A nanobody against a GntR family transcriptional regulator

An isoleucine near the amino terminus of the target, a GntR family transcriptional regulator from Alcaligenaceae, stood out from a helix into a cluster of nonpolar side chains on the starting nanobody. All structures and changes in binding described here were computed, not measured.

Target sequence: MRSIVGDLLLLRLGDASDGPMNQRLYRAIREAILDGTLPGDTRLPATRDLAAELSIARNTVVHVYAQLQAEGYTRSRQGNGTFVTASVPDAHLATGRSRRHQANGPSGPVLSD

Starting nanobody: QVQLQESGGGLVQAGGSLRLSCAASGNIPPIASNGWYRQAPGKERELVASINNNDVPLYADSVKGRFTISRDNAKNTVYLQMNSLKPEDTAVYYCAAWTLFSGDGDSDYYVLYIYWGQGTQVTVSS

Predicted starting complex, target first:
């Protein structure tokens, strides 16, 4: 049984004609973060769990998570998992400052953790 | 309390179209995403389409180009337009709504809320 995150990522994976699994998974997660499907502070599944949910090698998930973290899309919290980085959207906000819009942004200065 | 009510299912011939509607009532978080799952007899429930709070849609490969998800936030209603229906689309279709964040933005925890409709039968005859 897949989590909601697993279901959403499965929809983005495509098939083997779209490239190797590591590239497809990296793209799926990155695009989900950038378009708001996985908002800031979303907890990603553990690497073992996501690998099982998607029926892929655990090392593939480990390497993808490491790349996302190195590029600043996610952060680890010691003993508590991997989370989508809270970031300020690169587009101007349509309604100015709103508490509901802060779900996609950092608390305090830009890109804080 | 959130309640989801599907409508628009029924019997249709292959090649036909149906539009499913999912009306939401109650205190839905404004950042909720929506989706449509389906479950055919003897199979696991699968996500076939989703739409996030920025109105970005996603589709399973099996329905791309044939199904369209949309949302009318003023009516709290989500739609699934199903064109070019095939017998393998026969299933119970469930509307879902969910959130993936903590609710307050500052918490070290996030809370997953997911709400399900009761389902509507779609039957596609050959």
């Amino acid at each position: 049984m897949r989590s909601i995150v697993g279901d959403l990522l499965l929809l983005r994976l495509g098939d083997a004609s779209d490239g190797p699994m590591n590239q497809r998974l990296y793209r799926a997660i990155r695009e989900a973060i950038l378009d708001g499907t996985l908002p800031g502070d979303t907890r990603l599944p553990a690497t073992r769990d996501l690998a099982a949910e998607l029926s892929i090698a655990r090392n593939t998930v480990v390497h993808v998570y490491a790349q996302l973290q190195a590029e600043g899309y996610t952060r680890s919290r010691q003993g508590n998992g991997t989370f989508v980085t809270a970031s300020v959207p690169d587009a101007h906000l349509a309604t100015g400052r709103s508490r509901r819009h802060q779900a996609n942004g950092p608390s305090g200065p830009v890109l804080s953790d | 309390q959130v309640q989801l009510q599907e409508s628009g299912g029924g019997l249709v011939q292959a090649g036909g179209s149906l539009r499913l509607s999912c009306a939401a009532s109650g205190n839905i978080p404004p950042i909720a995403s929506n989706g449509w799952y389906r479950q055919a007899p003897g199979k696991e429930r699968e996500l076939v389409a989703s739409i996030n709070n920025n109105d970005v849609p996603l589709y399973a490969d099996s329905v791309k180009g044939r199904f369209t998800i949309s949302r009318d936030n003023a009516k709290n209603t989500v739609y699934l337009q199903m064109n070019s229906l095939k017998p393998e689309d026969t299933a119970v279709y469930y509307c879902a709504a969910w959130t993936l964040f903590s609710g307050d933005g500052d918490s070290d925890y996030y809370v997953l809320y997911i709400y399900w409709g009761q389902g509507t039968q779609v039957t596609v005859s050959s």

With each chain numbered sequentially, that isoleucine was target I4, met by W98, L112 and I114 of the binder's CDR3 loop. Binder framework residues Y37 and L47 lay against the same helix, while CDR2 reached target D35 and T37. Each design was made from the current lead, the best so far, and compared with it.

The first design combined S50W in CDR2, where serine had grazed target L8 and L11, with D106S at a CDR3 position lacking steady contact. Predicted binding was weaker. W50 pressed against target I4 and L8, but the binder shifted and its V56 and L112 lost their packing, suggesting that the indole was too bulky here.

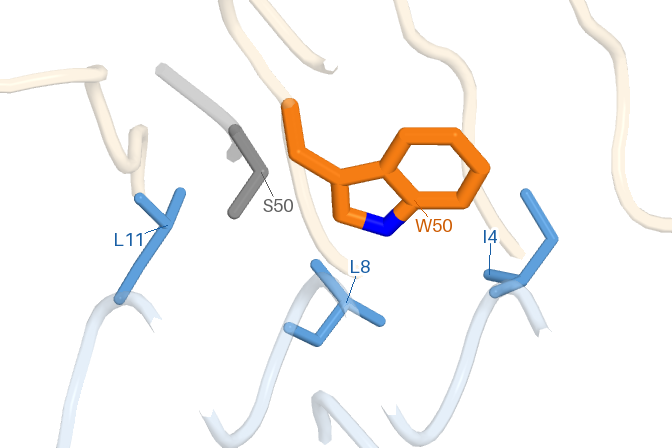
S50W beside target I4, L8 and L11, with the old side chain gray, the new one orange and target residues blue. Throughout, dashed lines are the polar contacts of just the one model drawn; a bond that most other predictions lack is treated as absent in the text.

The swap I114A shortened a CDR3 side chain that had rested on target I4. By the model, this design was more likely to bind, and it became the current lead. Alanine still reached I4. In the adjusted pose, binder Y109 and Y110 met target R43 and D41, although binder D108 lost its salt bridge to target R77. Removing bulk probably let the loop settle more favorably.

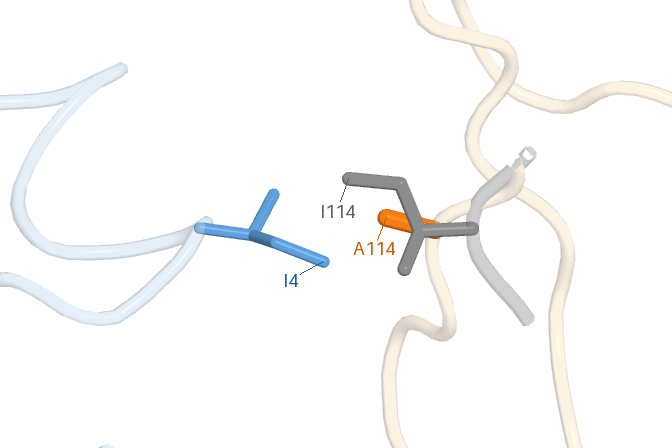
I114A next to target I4.

Two CDR3 swaps followed, W98F and D108S. The tryptophan had covered target I4 and L8, while the aspartate now only brushed target D41, R75 and R77. Predicted binding was stronger, and both were kept. F98 held on to I4 as the pose moved, and S108 remained peripheral. The smaller ring may have fitted the helix better, or removing a charge near D41 may have helped.

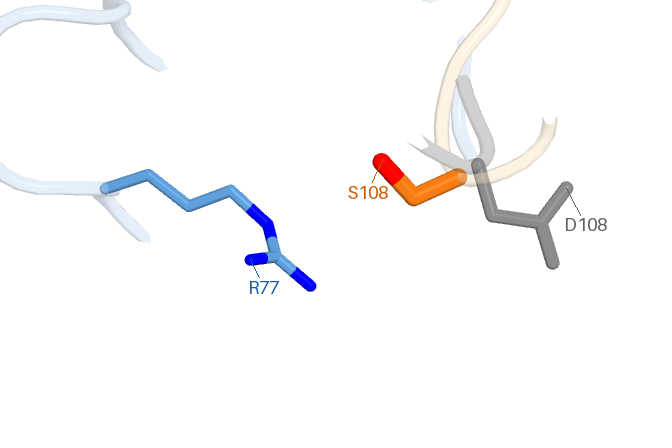
D108S near target R77, with the old binder laid onto the new pose.

The next design carried I28T and A32V in CDR1, L58F in CDR2 and Y113T in CDR3. L58 had lain against target L11 and R12, A32 had skimmed target P39, Y113 had skimmed target I4 and P109, and I28 had no stable partner. The model rated it more likely to bind, making it the current lead. V32 nestled against target T37 and P39, and F58 kept the leucine's partners. Binder F98 and L112 gained target L8 and V5, while CDR2 lost hydrogen bonds to T37 and the target D35 backbone. Broader nonpolar contact plausibly outweighed that loss, though no swap could be credited alone.

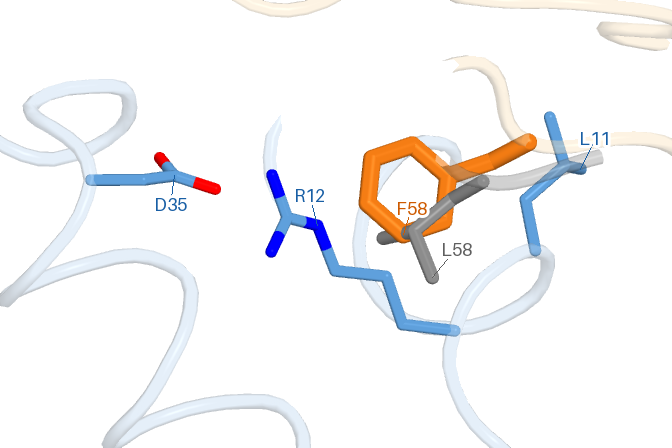
L58F with target L11, R12 and D35.

N52Y, N54G, L100I and F101W came together. N52 had hydrogen-bonded to target D35, N54 had lightly touched it, L100 had leaned on target P39, and F101 had no lasting contact. Predicted binding was far weaker. No reliable pose emerged, so contacts could not explain the loss.

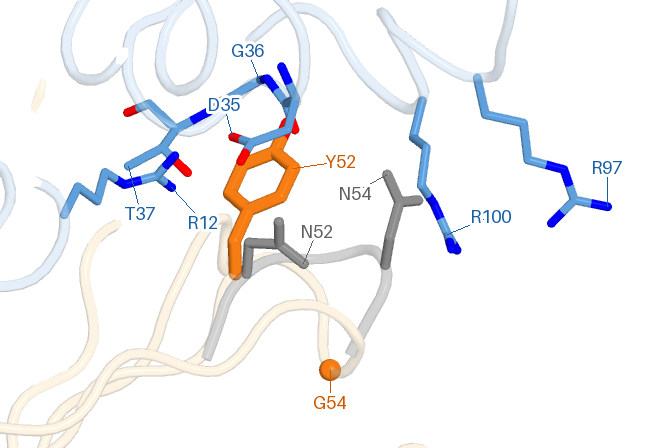
N52Y and N54G near target D35, G36 and T37, with the variant laid onto the earlier design's pose.

N52K again replaced the partner of target D35, this time alongside Y110L, where tyrosine had touched target D41 and N104 and paired its backbone with those of target D41 and R43. This design was less likely to bind, by the model. K52 lay against D35 and target G36 without the hydrogen bond, and L110 kept the backbone pairing but lost N104. Either loss could have mattered.

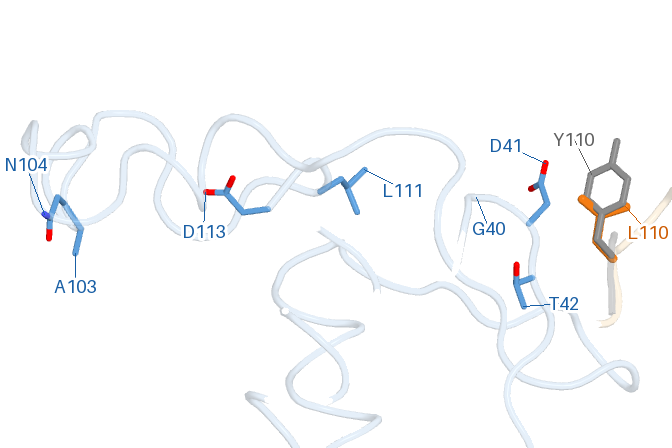
Y110L beside target D41, T42 and N104.

F58L restored leucine against target L11 and R12, while L112I altered the side chain on target I4 and V5. Predicted binding weakened. L58 kept the same partners, but I112 traded V5 for target T42 and the pose moved. The smaller surface at 58 or the branch nearer the backbone at 112 may have loosened the fit.

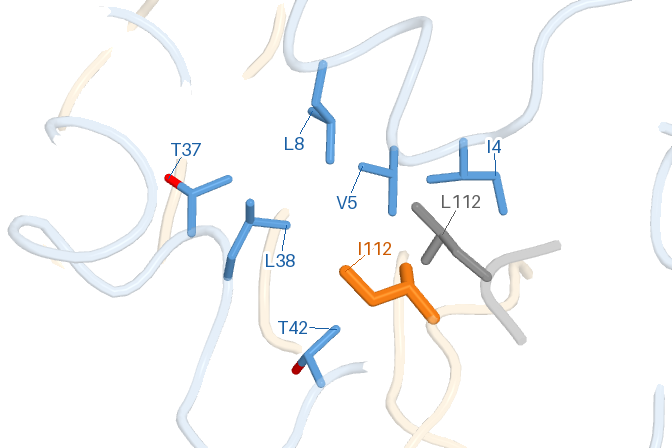
L112I among target I4, V5 and T42.

Within CDR3, F98V, S102F, Y110S and L112Q were tried together. F98 had contacted target I4 and L8, Y110 target D41, R43 and N104, and L112 target I4 and V5, while S102 had no regular partner. The model judged binding less likely. V98 lost L8, and S110 kept the backbone pairing. S110 and Q112 exchanged their packing for hydrogen bonds to the target backbone at D41 and T37, which apparently did not repay the lost nonpolar contact.

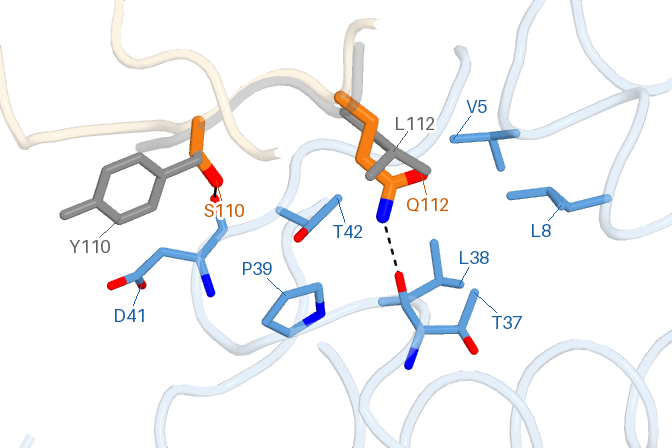
Y110S and L112Q with target V5, T37 and D41.

S50R replaced the serine at the edge of target L8 and L11, and F101L changed a residue without steady contact. Predicted binding fell sharply. R50 reached L8 and hydrogen-bonded to target T37, but sat near the positive charge of target R12, and binder N52 lost target D35. As with tryptophan, crowding was a likely cause, here perhaps compounded by repulsion.

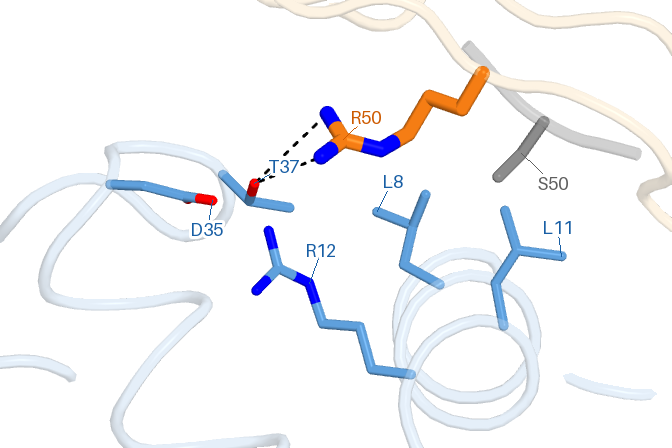
S50R amid target L8, R12, D35 and T37.

N54Q lengthened a CDR2 amide that had only brushed target D35. Predicted binding was essentially unchanged, and the swap was not kept. Q54 found no steady partner, suggesting that the asparagine had contributed little in this pose.

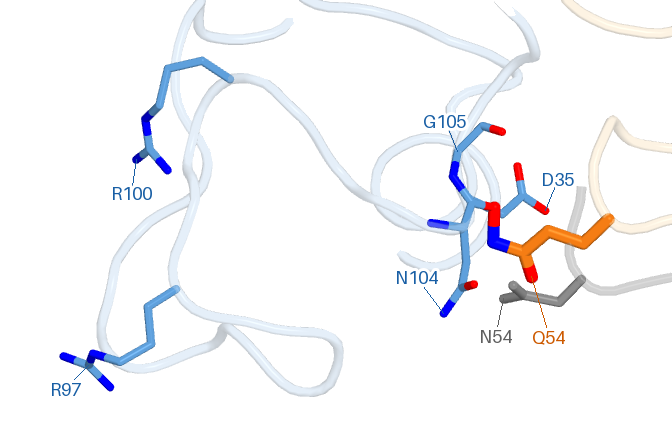
N54Q near target D35, R97 and R100.

S33K changed a CDR1 serine that had grazed target L8 and T37, and N52G removed the side chain bonded to target D35. By the model, the pair was much less likely to bind. G52 lost contact, while K33 met L8 and hydrogen-bonded to T37 close to target R12. Charge repulsion, the missing D35 bond or both were probably responsible.

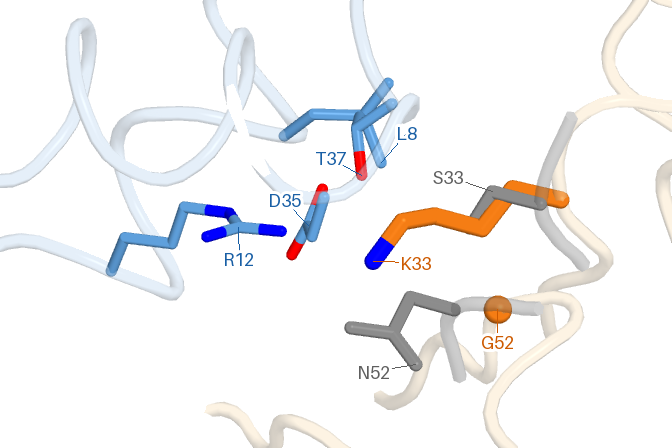
S33K and N52G with target L8, R12, D35 and T37.

L100F put a ring where leucine had rested on target P39. The design was about as likely to bind, by the model, so the current lead stood. F100 met the same proline in a shifted pose, and its extra surface seemed to add nothing.

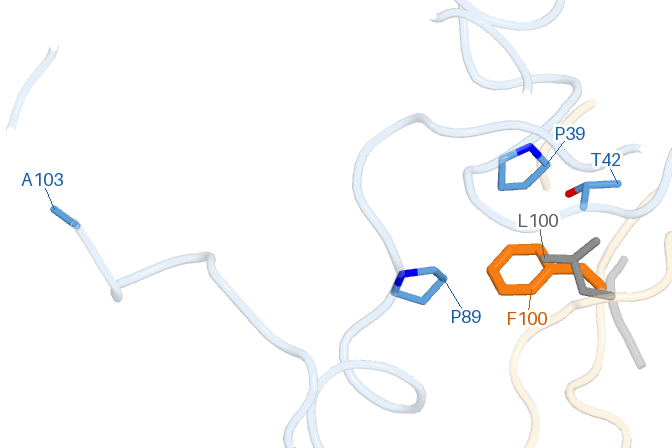
L100F beside target P39 and T42.

Another design joined P29R, G105L, S108G and L112A. Of the old residues, L112 had sat against target I4 and V5, S108 had skimmed target D41 and R77, and the others had no consistent contact. Predicted binding was much weaker. The pose shifted, A112 reached only I4, and the other new residues found no partner. Lost packing at 112 was a plausible cause, though altered loop shape could have contributed.

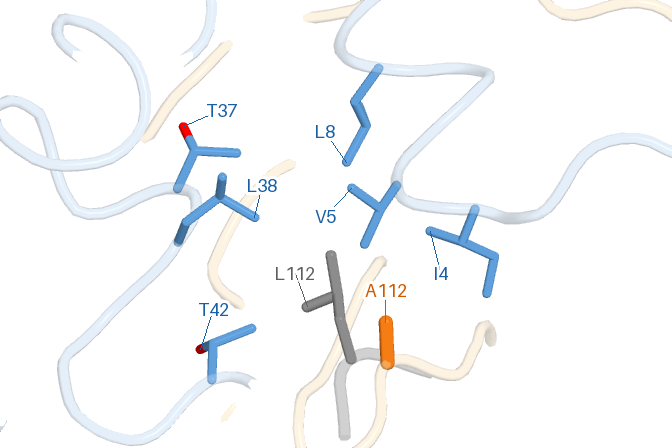
L112A with target I4, V5 and L8.

P30S and G105Y, at positions without steady contact, accompanied N52K opposite target D35 and Y110Q opposite target D41 and N104. The model found this design less likely to bind. K52 stretched along target D35, G36 and T37 without a hydrogen bond, and Q110 kept the backbone pairing but not N104. Despite its complementary charge, lysine again seemed a poor substitute for asparagine.

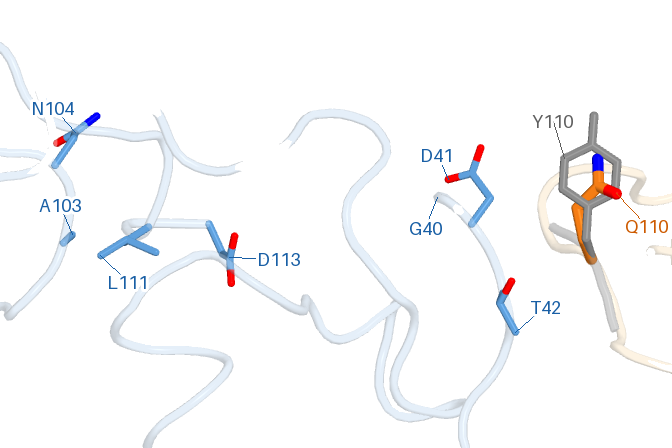
Y110Q near target D41, T42 and N104.

L100M, S102T, L112H and A114P reworked CDR3. L100 had met target P39, L112 had met target I4 and V5, A114 by now only grazed I4, and S102 had no stable contact. Binding was predicted to be far weaker. The binder shifted, M100 moved to target T42, and P114 touched I4. H112 kept I4 but exchanged V5 for a hydrogen bond to the target T37 backbone. Polarity at 112 or proline's backbone constraint may have disturbed the loop.

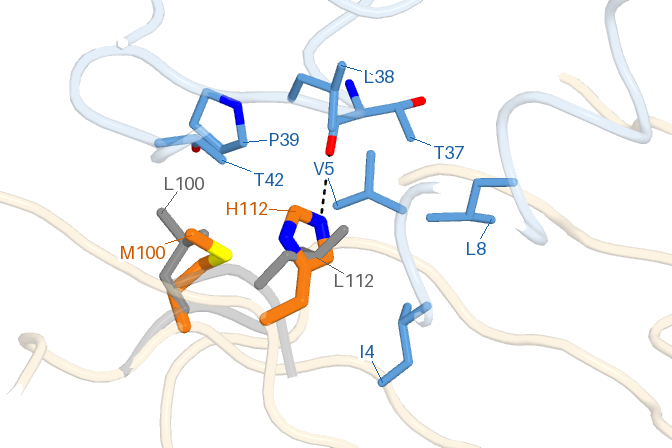
L112H and L100M among target I4, V5, T37, P39 and T42.

P30N, at a position lacking steady contact, was combined with N52H and N54Y facing target D35, and F58Y over target L11 and R12. The result was far less likely to bind, by the model. Its pose was too uncertain to assign contacts, so crowding of CDR2 by the new rings remained a conjecture.

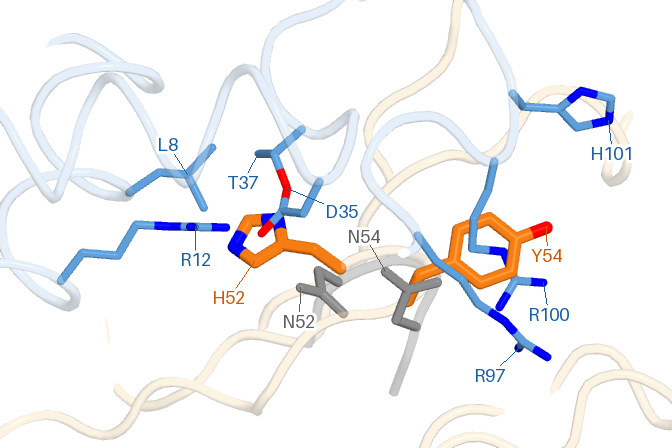
N52H and N54Y near target R12, D35 and T37, with the variant laid onto the earlier design's pose.

D106Y replaced a CDR3 aspartate that had no lasting hold on the target. Predicted binding stayed about level, and the current lead was retained. The tyrosine found no partner either, which probably explained the indifference.

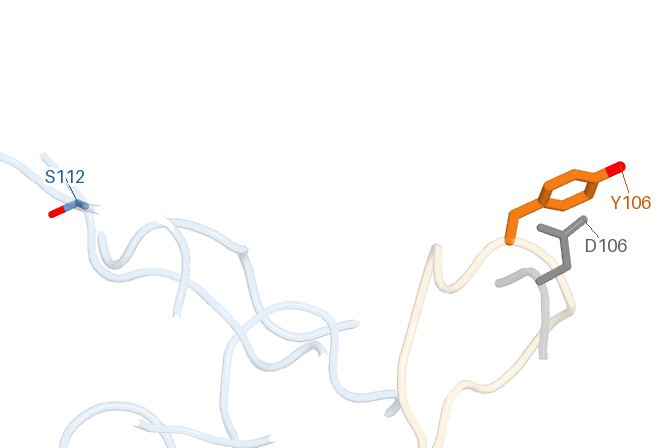
D106Y with target S112.

S33G removed the serine side chain bordering target L8 and T37, and Y110F took the hydroxyl from the ring on target D41 and N104. The model showed little change in the likelihood of binding, and neither was adopted. G33 made no steady contact. In a shifted pose, F110 kept D41 and the backbone pairing and met target R100 instead of N104, so the hydroxyl appeared dispensable.

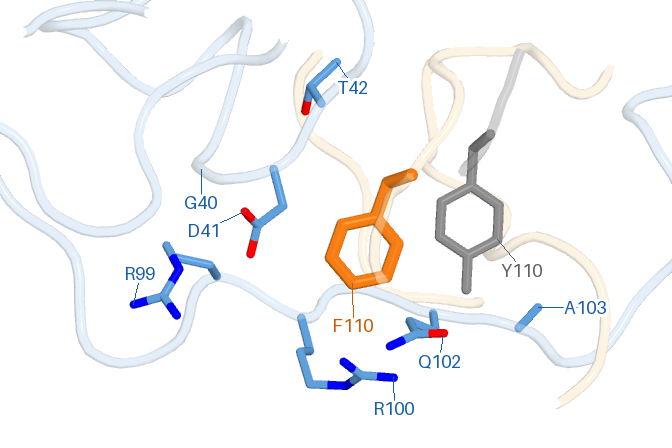
Y110F beside target D41, T42 and R100.

The best design overall was the fourth, carrying I28T, A32V, L58F, W98F, D108S, Y113T and I114A. Its predicted binding was far stronger than that of the start, and its interface was modelled with confidence.

Final nanobody: QVQLQESGGGLVQAGGSLRLSCAASGNTPPIVSNGWYRQAPGKERELVASINNNDVPFYADSVKGRFTISRDNAKNTVYLQMNSLKPEDTAVYYCAAFTLFSGDGDSSYYVLTAYWGQGTQVTVSS

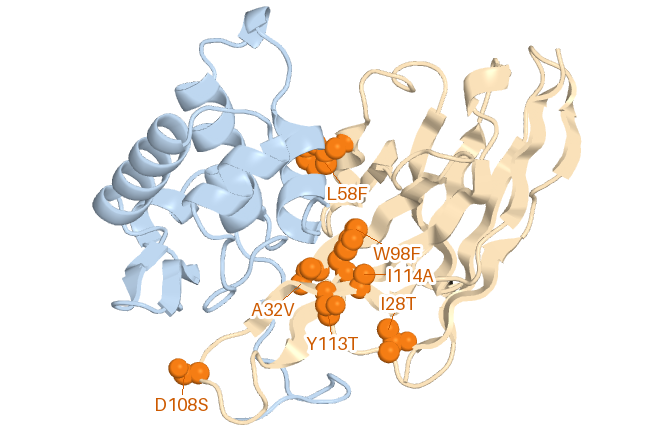
The whole final complex, with the target pale blue, the binder pale orange and side chains that differ from the start as orange spheres.

The predictions favored a binder that covered the target's amino-terminal helix with well-fitted nonpolar side chains: F98 on target I4 and L8, L112 on target I4 and V5, and F58 on target L11 and R12. A small alanine at binder position 114 was the only gain traced to a single swap. Framework Y37, hydrogen-bonded to target D7, and L47 completed this face and were never varied.

Along the neighboring stretch of the target, the predictions favored binder V32 against target T37 and P39, leucine or phenylalanine at 100 against that proline, and N52 hydrogen-bonded to target D35. Binder Y109 lay on target R43 and F83. Position 110 paired with the target backbone whichever side chain was tried, though only designs with an aromatic ring there held their predicted binding.

The changes to avoid, by the model, were bulk at binder position 50, positive charge at 33 or 50 near target R12, and replacement of binder N52 or L112, each inferred from designs with several swaps. New hydrogen bonds to target T37 rescued none of the designs that made them, and the predictions generally favored preserving the close nonpolar fit.